Changes to a minibinder against a Paramecium tRNA deaminase

The target was tRNA(adenine(34)) deaminase from Paramecium, an enzyme of the family that converts adenosine to inosine in the tRNA anticodon.

Target sequence, possibly a single domain: MELQKEDILKYMKMALEQAELGRQNKEVPVGCVIVNRNDGKIVEKAYNNTNKSKNATQHCEIICINRMNRDLEDCILFVTCEPCIMCGQALNYVKIHSVYYGCNNSRFGGNGTVLSLNKYPSFGGHLEYDCMKILQDFYEEGNENIEEQFRHRKKQKQ

Starting binder, 85 residues: DDSDKVRWRISLRNAETDELLGSIDLVFNKRKKRFESVPTDGSVEEVAEAATEALFADDDADVSSAEDSAEVDLGSSRVRVELLR

This is the structural model for those sequences.
Amino acid sequence: MELQKEDILKYMKMALEQAELGRQNKEVPVGCVIVNRNDGKIVEKAYNNTNKSKNATQHCEIICINRMNRDLEDCILFVTCEPCIMCGQALNYVKIHSVYYGCNNSRFGGNGTVLSLNKYPSFGGHLEYDCMKILQDFYEEGNENIEEQFRHRKKQKQ
Amino acid sequence: DDSDKVRWRISLRNAETDELLGSIDLVFNKRKKRFESVPTDGSVEEVAEAATEALFADDDADVSSAEDSAEVDLGSSRVRVELLR
């Protein structure tokens, strides 16, 4: 039948590779792959493009959906960070079969953390530490788009 | 008919005055089977920067939500993601 644990781990590692490419290109390191569940082939992959495009809607999920140009009933999404409420609804509209994600999205998470908008099965915690750490490292290295005052306020003591 | 679009807005407002500083929409186009970004007001670059800041602002972030929206208070500003009708 379905995905084995090893398959989930494989696809999550590929999503994390996309997140690392994002980091190398000065994007918030969230990445994803879309897999056709009938044959296990990767049919799309992306990382966030919000910084370069100066467009908050350019999450990797939206980029992949737009490249597919069709309903995704036969597809599974693997993404390093829980889809936000906007992306969660986008995935509903294209009828994604299911979602596997890494770390929670504590601010805008739409698959259970802030709201549960998903009408598809969604399973978090996959490579959770690695997915969270790449985000934390990105933040601590100082994203040039994040104002210095927010960084200093969080680190009240040097 | 293209009139049945799904529309989401990401907006940035000044927390004290409620002044709209920027916004951008994501709209599903049924005919093209794709989502389109539509800048609507102010600075979309500031919206993108603030949305990124909201993701990482752990110790001051107040998250509030409603049926189809979420808002993060960054102190001087607020970032809101919401379904439009």

The site comprised target helices bearing Ile62, Ile85, Met86 and Tyr93, and loops bearing Lys54 to His59, Arg107 and Phe108. All structures and outcomes were computed from predicted interfaces, not measured. Each variant changed binder residues in the working design, the best so far, and was compared with it.

Variant 1 changed Leu55 to Thr, Asp59 to Arg and Ala61 to Tyr. Helical Leu55 had grazed the target's Val28, Asn105 and Arg107; in the following loop, Asp59 had no steady contact and Ala61 only brushed Arg107. The modelled interaction got stronger, and this became the working design. Thr55 packed on the target's Phe108, while Arg59 made a backbone hydrogen bond to Arg107 and Tyr61 lay against it. A closer fit to this target loop probably helped, though no change was tested alone.

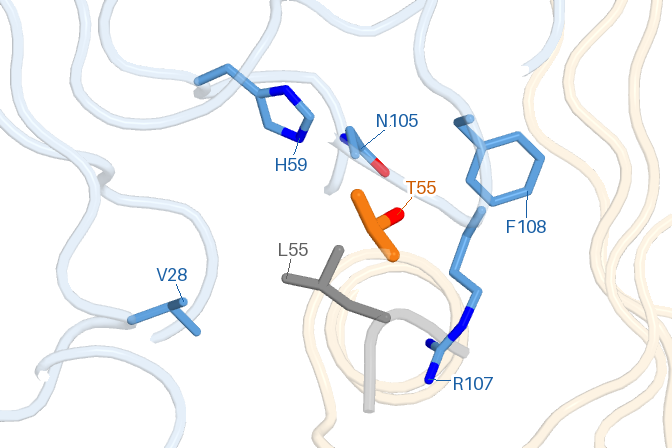
Leu55 to Thr, with the old side chain gray, the new one orange and target residues, including Arg107 and Phe108, blue. Only one of the repeated predictions is pictured each time, with dashes for its possible hydrogen bonds; a bond that most other predictions lack is treated as absent in the text.

Variant 2 changed Ala48 to Asn, Glu53 to Gly and Ala57 to Gly. Ala48 had rested on target residues Lys54 to Ala56, Glu53 was marginal, and Ala57 had touched Tyr139 and bonded through its backbone to Arg107. The set was predicted to diminish binding. Asn48 added a hydrogen bond to the target's Ala56 backbone, but Gly57 lost Tyr139 and binder Ser37 lost hydrogen bonds to Thr57 and Gln58. Glycine at 53 may also have loosened the helix.

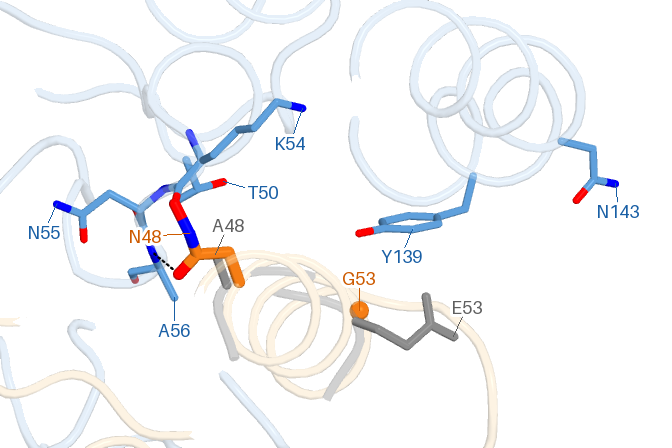
Ala48 to Asn and Glu53 to Gly, with target Lys54, Asn55, Ala56 and Tyr139.

Variant 3 changed Phe35 to Leu, Asp60 to Gly and Asp68 to Val. Phe35, on the third strand, had packed on the target's Ile65 and Ala90 and bonded through its backbone to Asn66; both aspartates were peripheral. Predicted binding was severely impaired. No reliable pose emerged, possibly because leucine could not cover the hydrophobic patch as the ring had.

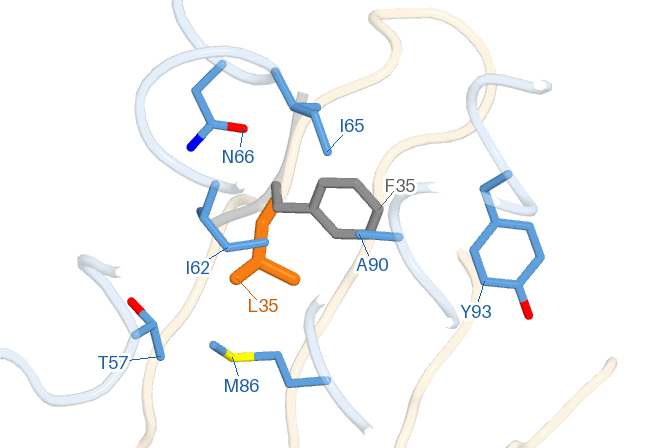
Phe35 to Leu, with target Ile62, Ile65, Asn66 and Ala90.

Variant 4 changed Leu26 to Ser, Phe28 to Trp and Glu45 to Arg. On the second strand, Leu26 had touched the target's Thr57, Ile62 and Met86, and Phe28 its Tyr93; helical Glu45 had formed a salt bridge with Lys54. The modelled interaction got much weaker. The binder shifted, and although Trp28 added the target's Val94, Ser26 only skimmed Met86 and Arg45 had no steady partner. Placing a positive charge opposite a lysine likely contributed.

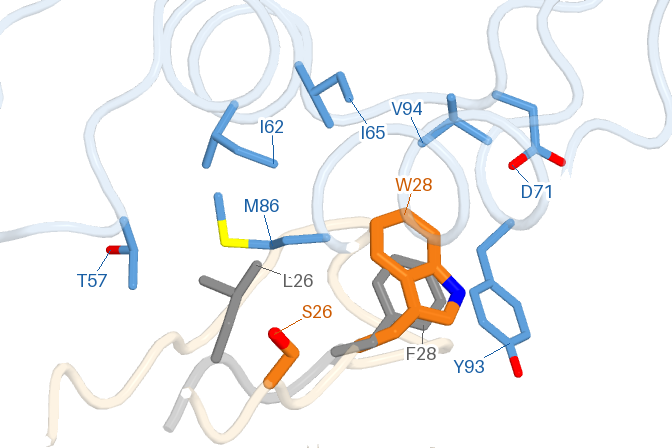
Phe28 to Trp and Leu26 to Ser, with target Ile62, Met86, Tyr93 and Val94.

Variant 5 changed Ile10 to Val, Arg34 to Asn and Ser69 to Asp. Among these strand residues, Ile10 had packed on the target's Ala56 and Met86, Arg34 had hydrogen-bonded to Asn69 and the Asn66 backbone, and Ser69 had grazed Ile85 and Leu115. The combination was predicted to be strongly deleterious. The binder found no dependable placement, perhaps because the shorter residues at 10 and 34 could not reach their partners.

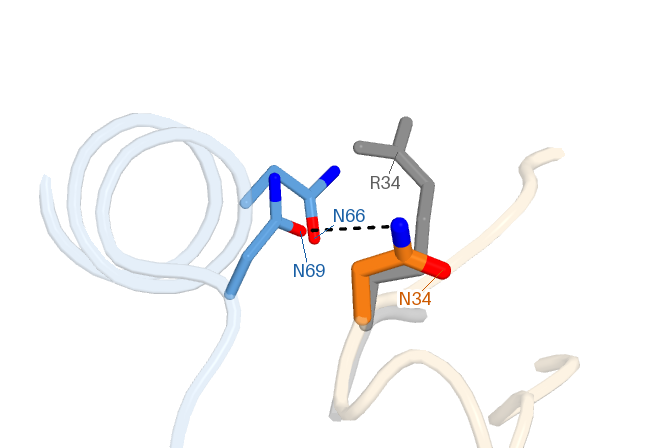
Arg34 to Asn, with target Asn66 and Asn69.

Variant 6 changed Val6 to Pro, Ala57 to Gly and Val81 to Ile. The two strand valines had packed on the target, Val6 on Tyr93 and Val81 on Ile85 and Phe108, while Ala57 had contacted Arg107 and Tyr139. The predicted effect was neutral, and the changes were not kept. Pro6 and Ile81 retained their partners, and Gly57 kept its backbone bond. Binder Asp58 picked up Tyr139, possibly compensating for the missing methyl group.

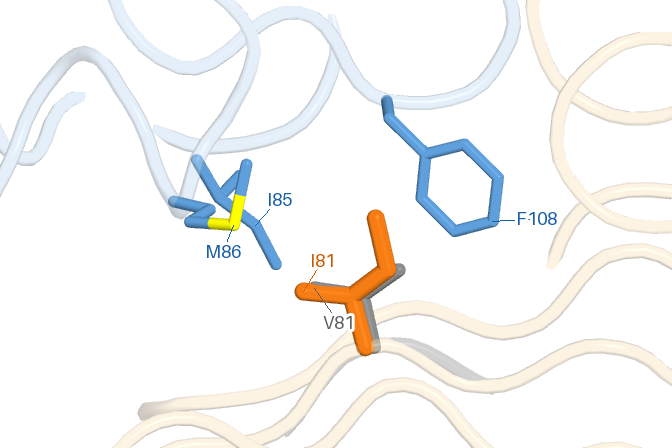
Val81 to Ile, with target Ile85, Met86 and Phe108.

Variant 7 changed Val44 to Ile, Ala54 to Tyr and Arg59 to Asn. Val44 had brushed the target's Lys54, and Ala54 and Arg59 had each bonded to Arg107 through the backbone. Binding was predicted to diminish sharply. Tyr54 reached the target's Val28, Val30, His59 and Asn105, but both backbone bonds disappeared, as did the contacts of binder Thr55 with Phe108 and Phe56 with Val28. The new ring apparently displaced its neighbours.

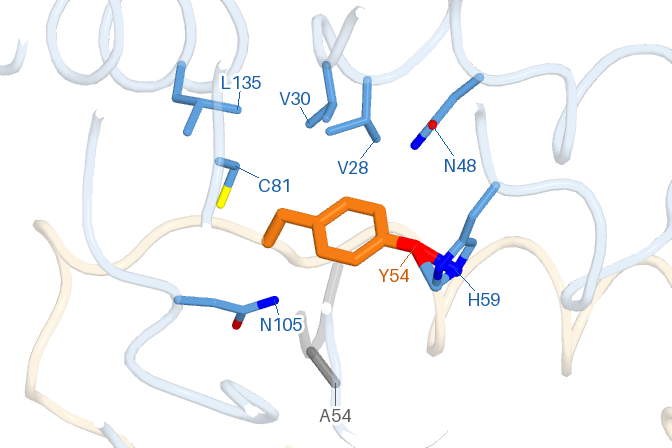
Ala54 to Tyr, with the old binder overlaid on the new pose, beside target Val28, Val30 and His59.

Variant 8 changed Arg34 to Lys, Glu45 to Val and Val72 to Thr. Arg34 had bonded to the target's Asn66 and Asn69, Glu45 had paired with Lys54, and Val72, on the fifth strand, had packed on Arg107 and Phe108. The set was predicted to impair binding greatly. No trustworthy pose was obtained. Lysine keeps the charge but lacks arginine's branched hydrogen-bonding tip, which may have compounded the removal of the acid at 45.

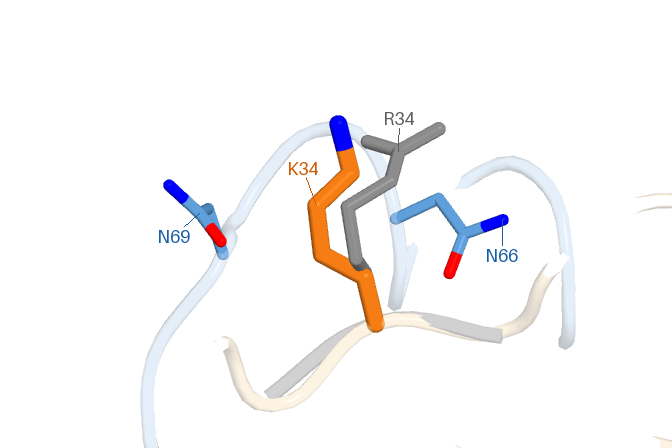
Arg34 to Lys, with target Asn66 and Asn69.

Variant 9 changed Glu53 to Asp, Ala54 to Ile and Ala57 to Asp. Glu53 had made little contact, both alanines had bonded to the target's Arg107, and Ala57 had also touched Tyr139. The modelled interaction became far weaker. Both bonds vanished, and binder Phe56 left the target's His59 and Tyr139. As with tyrosine, bulk at 54 may have kept the backbone from seating.

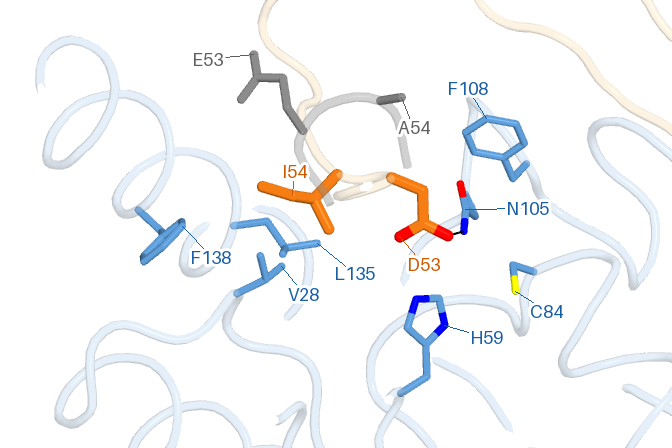
Glu53 to Asp and Ala54 to Ile, with the old binder overlaid on the new pose, beside target Val28, His59 and Phe108.

Variant 10 changed Val47 to Leu, Ala57 to Glu and Val63 to Met. Helical Val47 had skimmed the target's Ala56, Ala57 had met Arg107 and Tyr139, and Val63, on the fourth strand, had packed on Arg107 and Val114. The changes were predicted to be highly deleterious. In a shifted pose, Leu47 reached the target's Phe108, but Glu57 and Met63 lost their partners. The longer side chains probably did not fit the original arrangement.

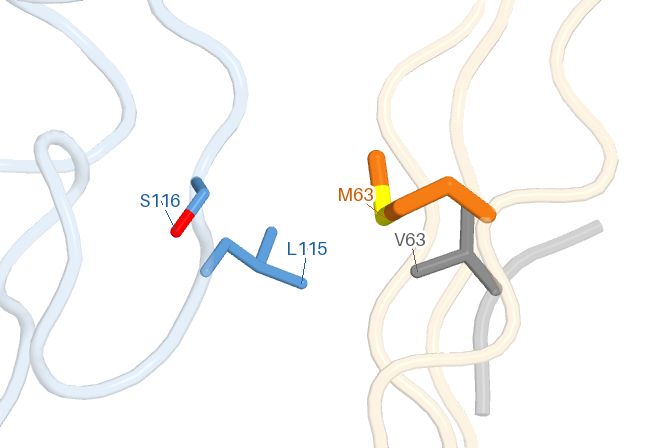
Val63 to Met, with the old binder overlaid on the new pose, beside target Leu115 and Ser116.

Variant 11 changed Asp2 to Asn, Ile24 to Leu and Ala70 to Leu. Asp2 had grazed the target's Tyr93, and strand residues Ile24 and Ala70 had packed on Thr57 and Phe108, respectively. This was predicted to impair binding. Leu24 kept its contact and Leu70 added the target's Ile85, Val114 and Leu115, but binder Lys33 lost its salt bridge to Asp71 and Ile10 left Met86. Extra bulk at 70 may have disturbed packing elsewhere.

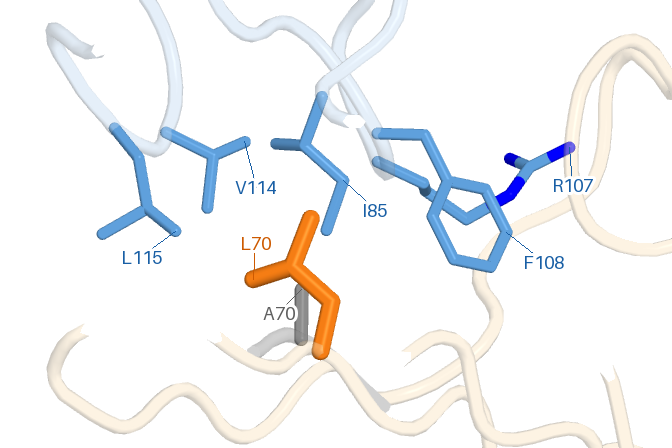
Ala70 to Leu, with target Ile85, Phe108, Val114 and Leu115.

Variant 12 changed Val44 to Thr, Thr55 to Met and Arg59 to Asp. These had, respectively, brushed the target's Lys54, packed on Phe108 and bonded to Arg107. Predicted binding was essentially unchanged, so the working design stood. Thr44 bonded to the target's Lys54 backbone and Met55 added His59 and Cys84, while binder Val63 and Val79 lost some packing. Asp59 kept the backbone bond, suggesting that it did not require arginine.

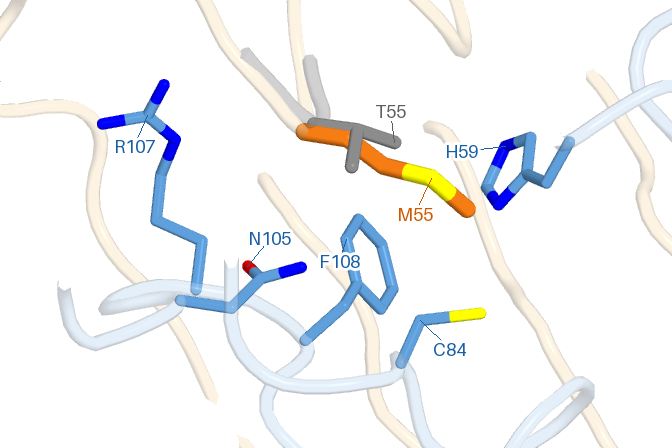
Thr55 to Met, with target His59, Cys84 and Phe108.

Variant 13 changed Ala48 to Val, Ala70 to Val and Val72 to Asn. Ala48 had lain against the target's Lys54 to Ala56, and the other two against Phe108, with Val72 also touching Arg107. The modelled interaction weakened greatly. The pose moved, Val70 met the target's Leu115 instead, and Val48 and Asn72 had no steady contacts. A polar amide at 72 was probably a poor partner for the phenyl ring.

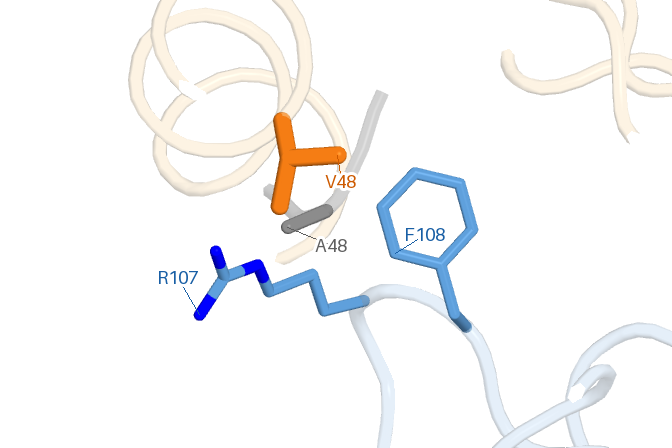
Ala48 to Val, with the old binder overlaid on the new pose, beside target Arg107 and Phe108.

Variant 14 changed Asp2 to Glu, Ile24 to Leu and Phe56 to Tyr. Asp2 was peripheral, Ile24 had touched the target's Thr57, and helical Phe56 had sat among Val28, Val30, His59 and Tyr139. The set was predicted to be neutral and was not retained. Tyr56 added packing on the target's Cys81 and hydrogen bonds to Asn48 and His59. Losses at binder Ile10, Lys33 and Ser37 may have offset these gains.

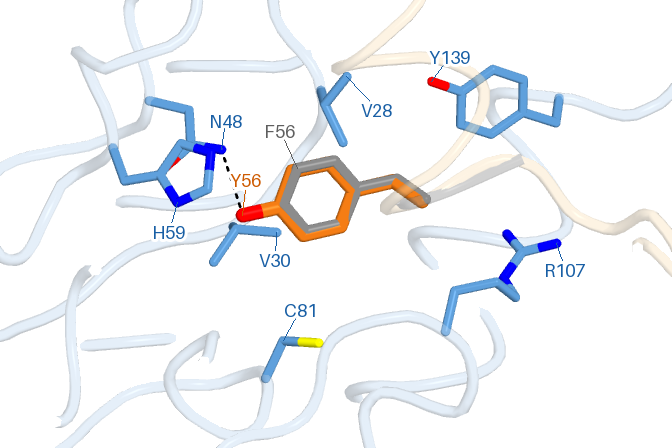
Phe56 to Tyr, with target Val28, Asn48, His59 and Cys81.

Variant 15 changed Leu26 to Asn, Phe56 to Tyr and Val81 to Ile. Leu26 had packed on the target's Thr57, Ile62 and Met86, Phe56 in the pocket by His59, and Val81 on Ile85 and Phe108. The combination was predicted to boost binding and became the working design. Tyr56 again bonded to the target's Asn48 and His59, Ile81 kept its partners, and Asn26 retained Thr57 and Met86. Binder Trp8 and Lys33 gained hydrogen bonds to Tyr93. The added bonds plausibly helped, but Tyr56 and Ile81 had each appeared in a neutral variant, and Asn26 was never isolated.

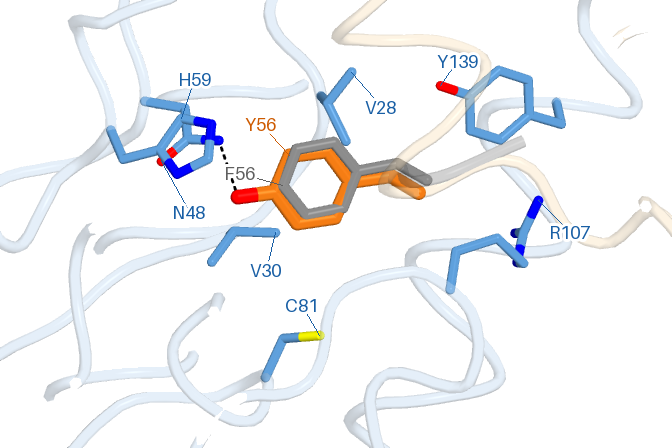
Phe56 to Tyr, with target Val30, Asn48, His59 and Tyr139.

Variant 16 changed Ala48 to Val, Asp73 to Thr and Leu83 to Lys. Ala48 had rested on the target's Lys54 to Ala56, while the two strand residues had little or no contact. The modelled interaction got weaker. Val48 added the target's Thr50, but binder Thr52 lost its hydrogen bond to that residue, and Lys33 its bond to Tyr93. Crowding at 48 was a plausible cause, since every variant enlarging it fared worse.

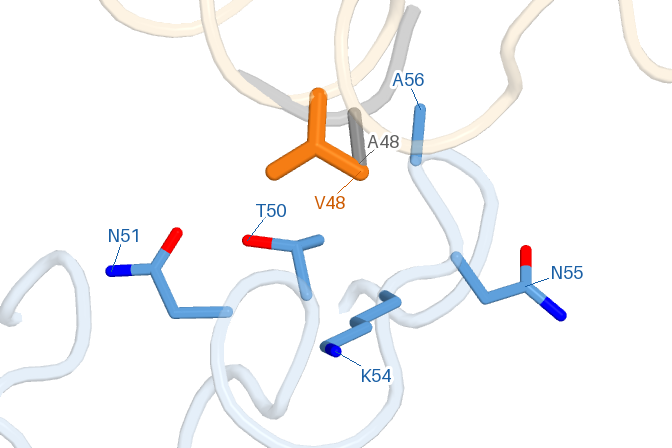
Ala48 to Val, with target Thr50, Lys54, Asn55 and Ala56.

Variant 15 was the best overall, with a confidently modelled interface and much stronger predicted binding than the start. It carried Asn26, Thr55, Tyr56, Arg59, Tyr61 and Ile81.

Final binder: DDSDKVRWRISLRNAETDELLGSIDNVFNKRKKRFESVPTDGSVEEVAEAATEATYADRDYDVSSAEDSAEVDLGSSRVRIELLR

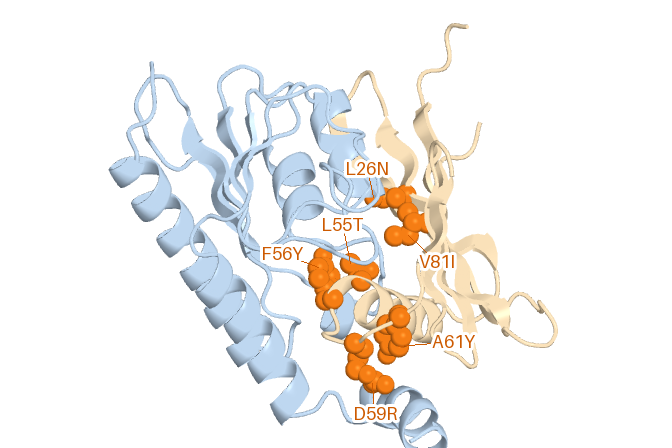
The final complex, with the target pale blue, the binder pale orange and side chains differing from the start as orange spheres.

The predictions favored a largely hydrophobic binder sheet, with Trp8, Ile10, Phe28 and Phe35 covering the target's Ile65, Ile85, Met86 and Tyr93, and compact nonpolar residues at 63, 70, 72 and 81 around its Arg107 and Phe108. They also favored binder Arg34 beside the target's Asn66 and Asn69, Glu45 opposite Lys54, and an aromatic at 56 in the His59 pocket, where tyrosine added hydrogen bonds. Binder position 55 accepted threonine or methionine, while 48, 54 and 57 appeared to need small residues, the latter two bonding to Arg107 through the backbone.

With the caveat that changes always came in groups, the predictions argued against bulk at binder positions 48, 54 and 70, acids at 57, polar residues at 72, and replacing Arg34, Phe35 or Glu45. Extra contacts from a larger side chain were a poor guide when existing ones were lost elsewhere.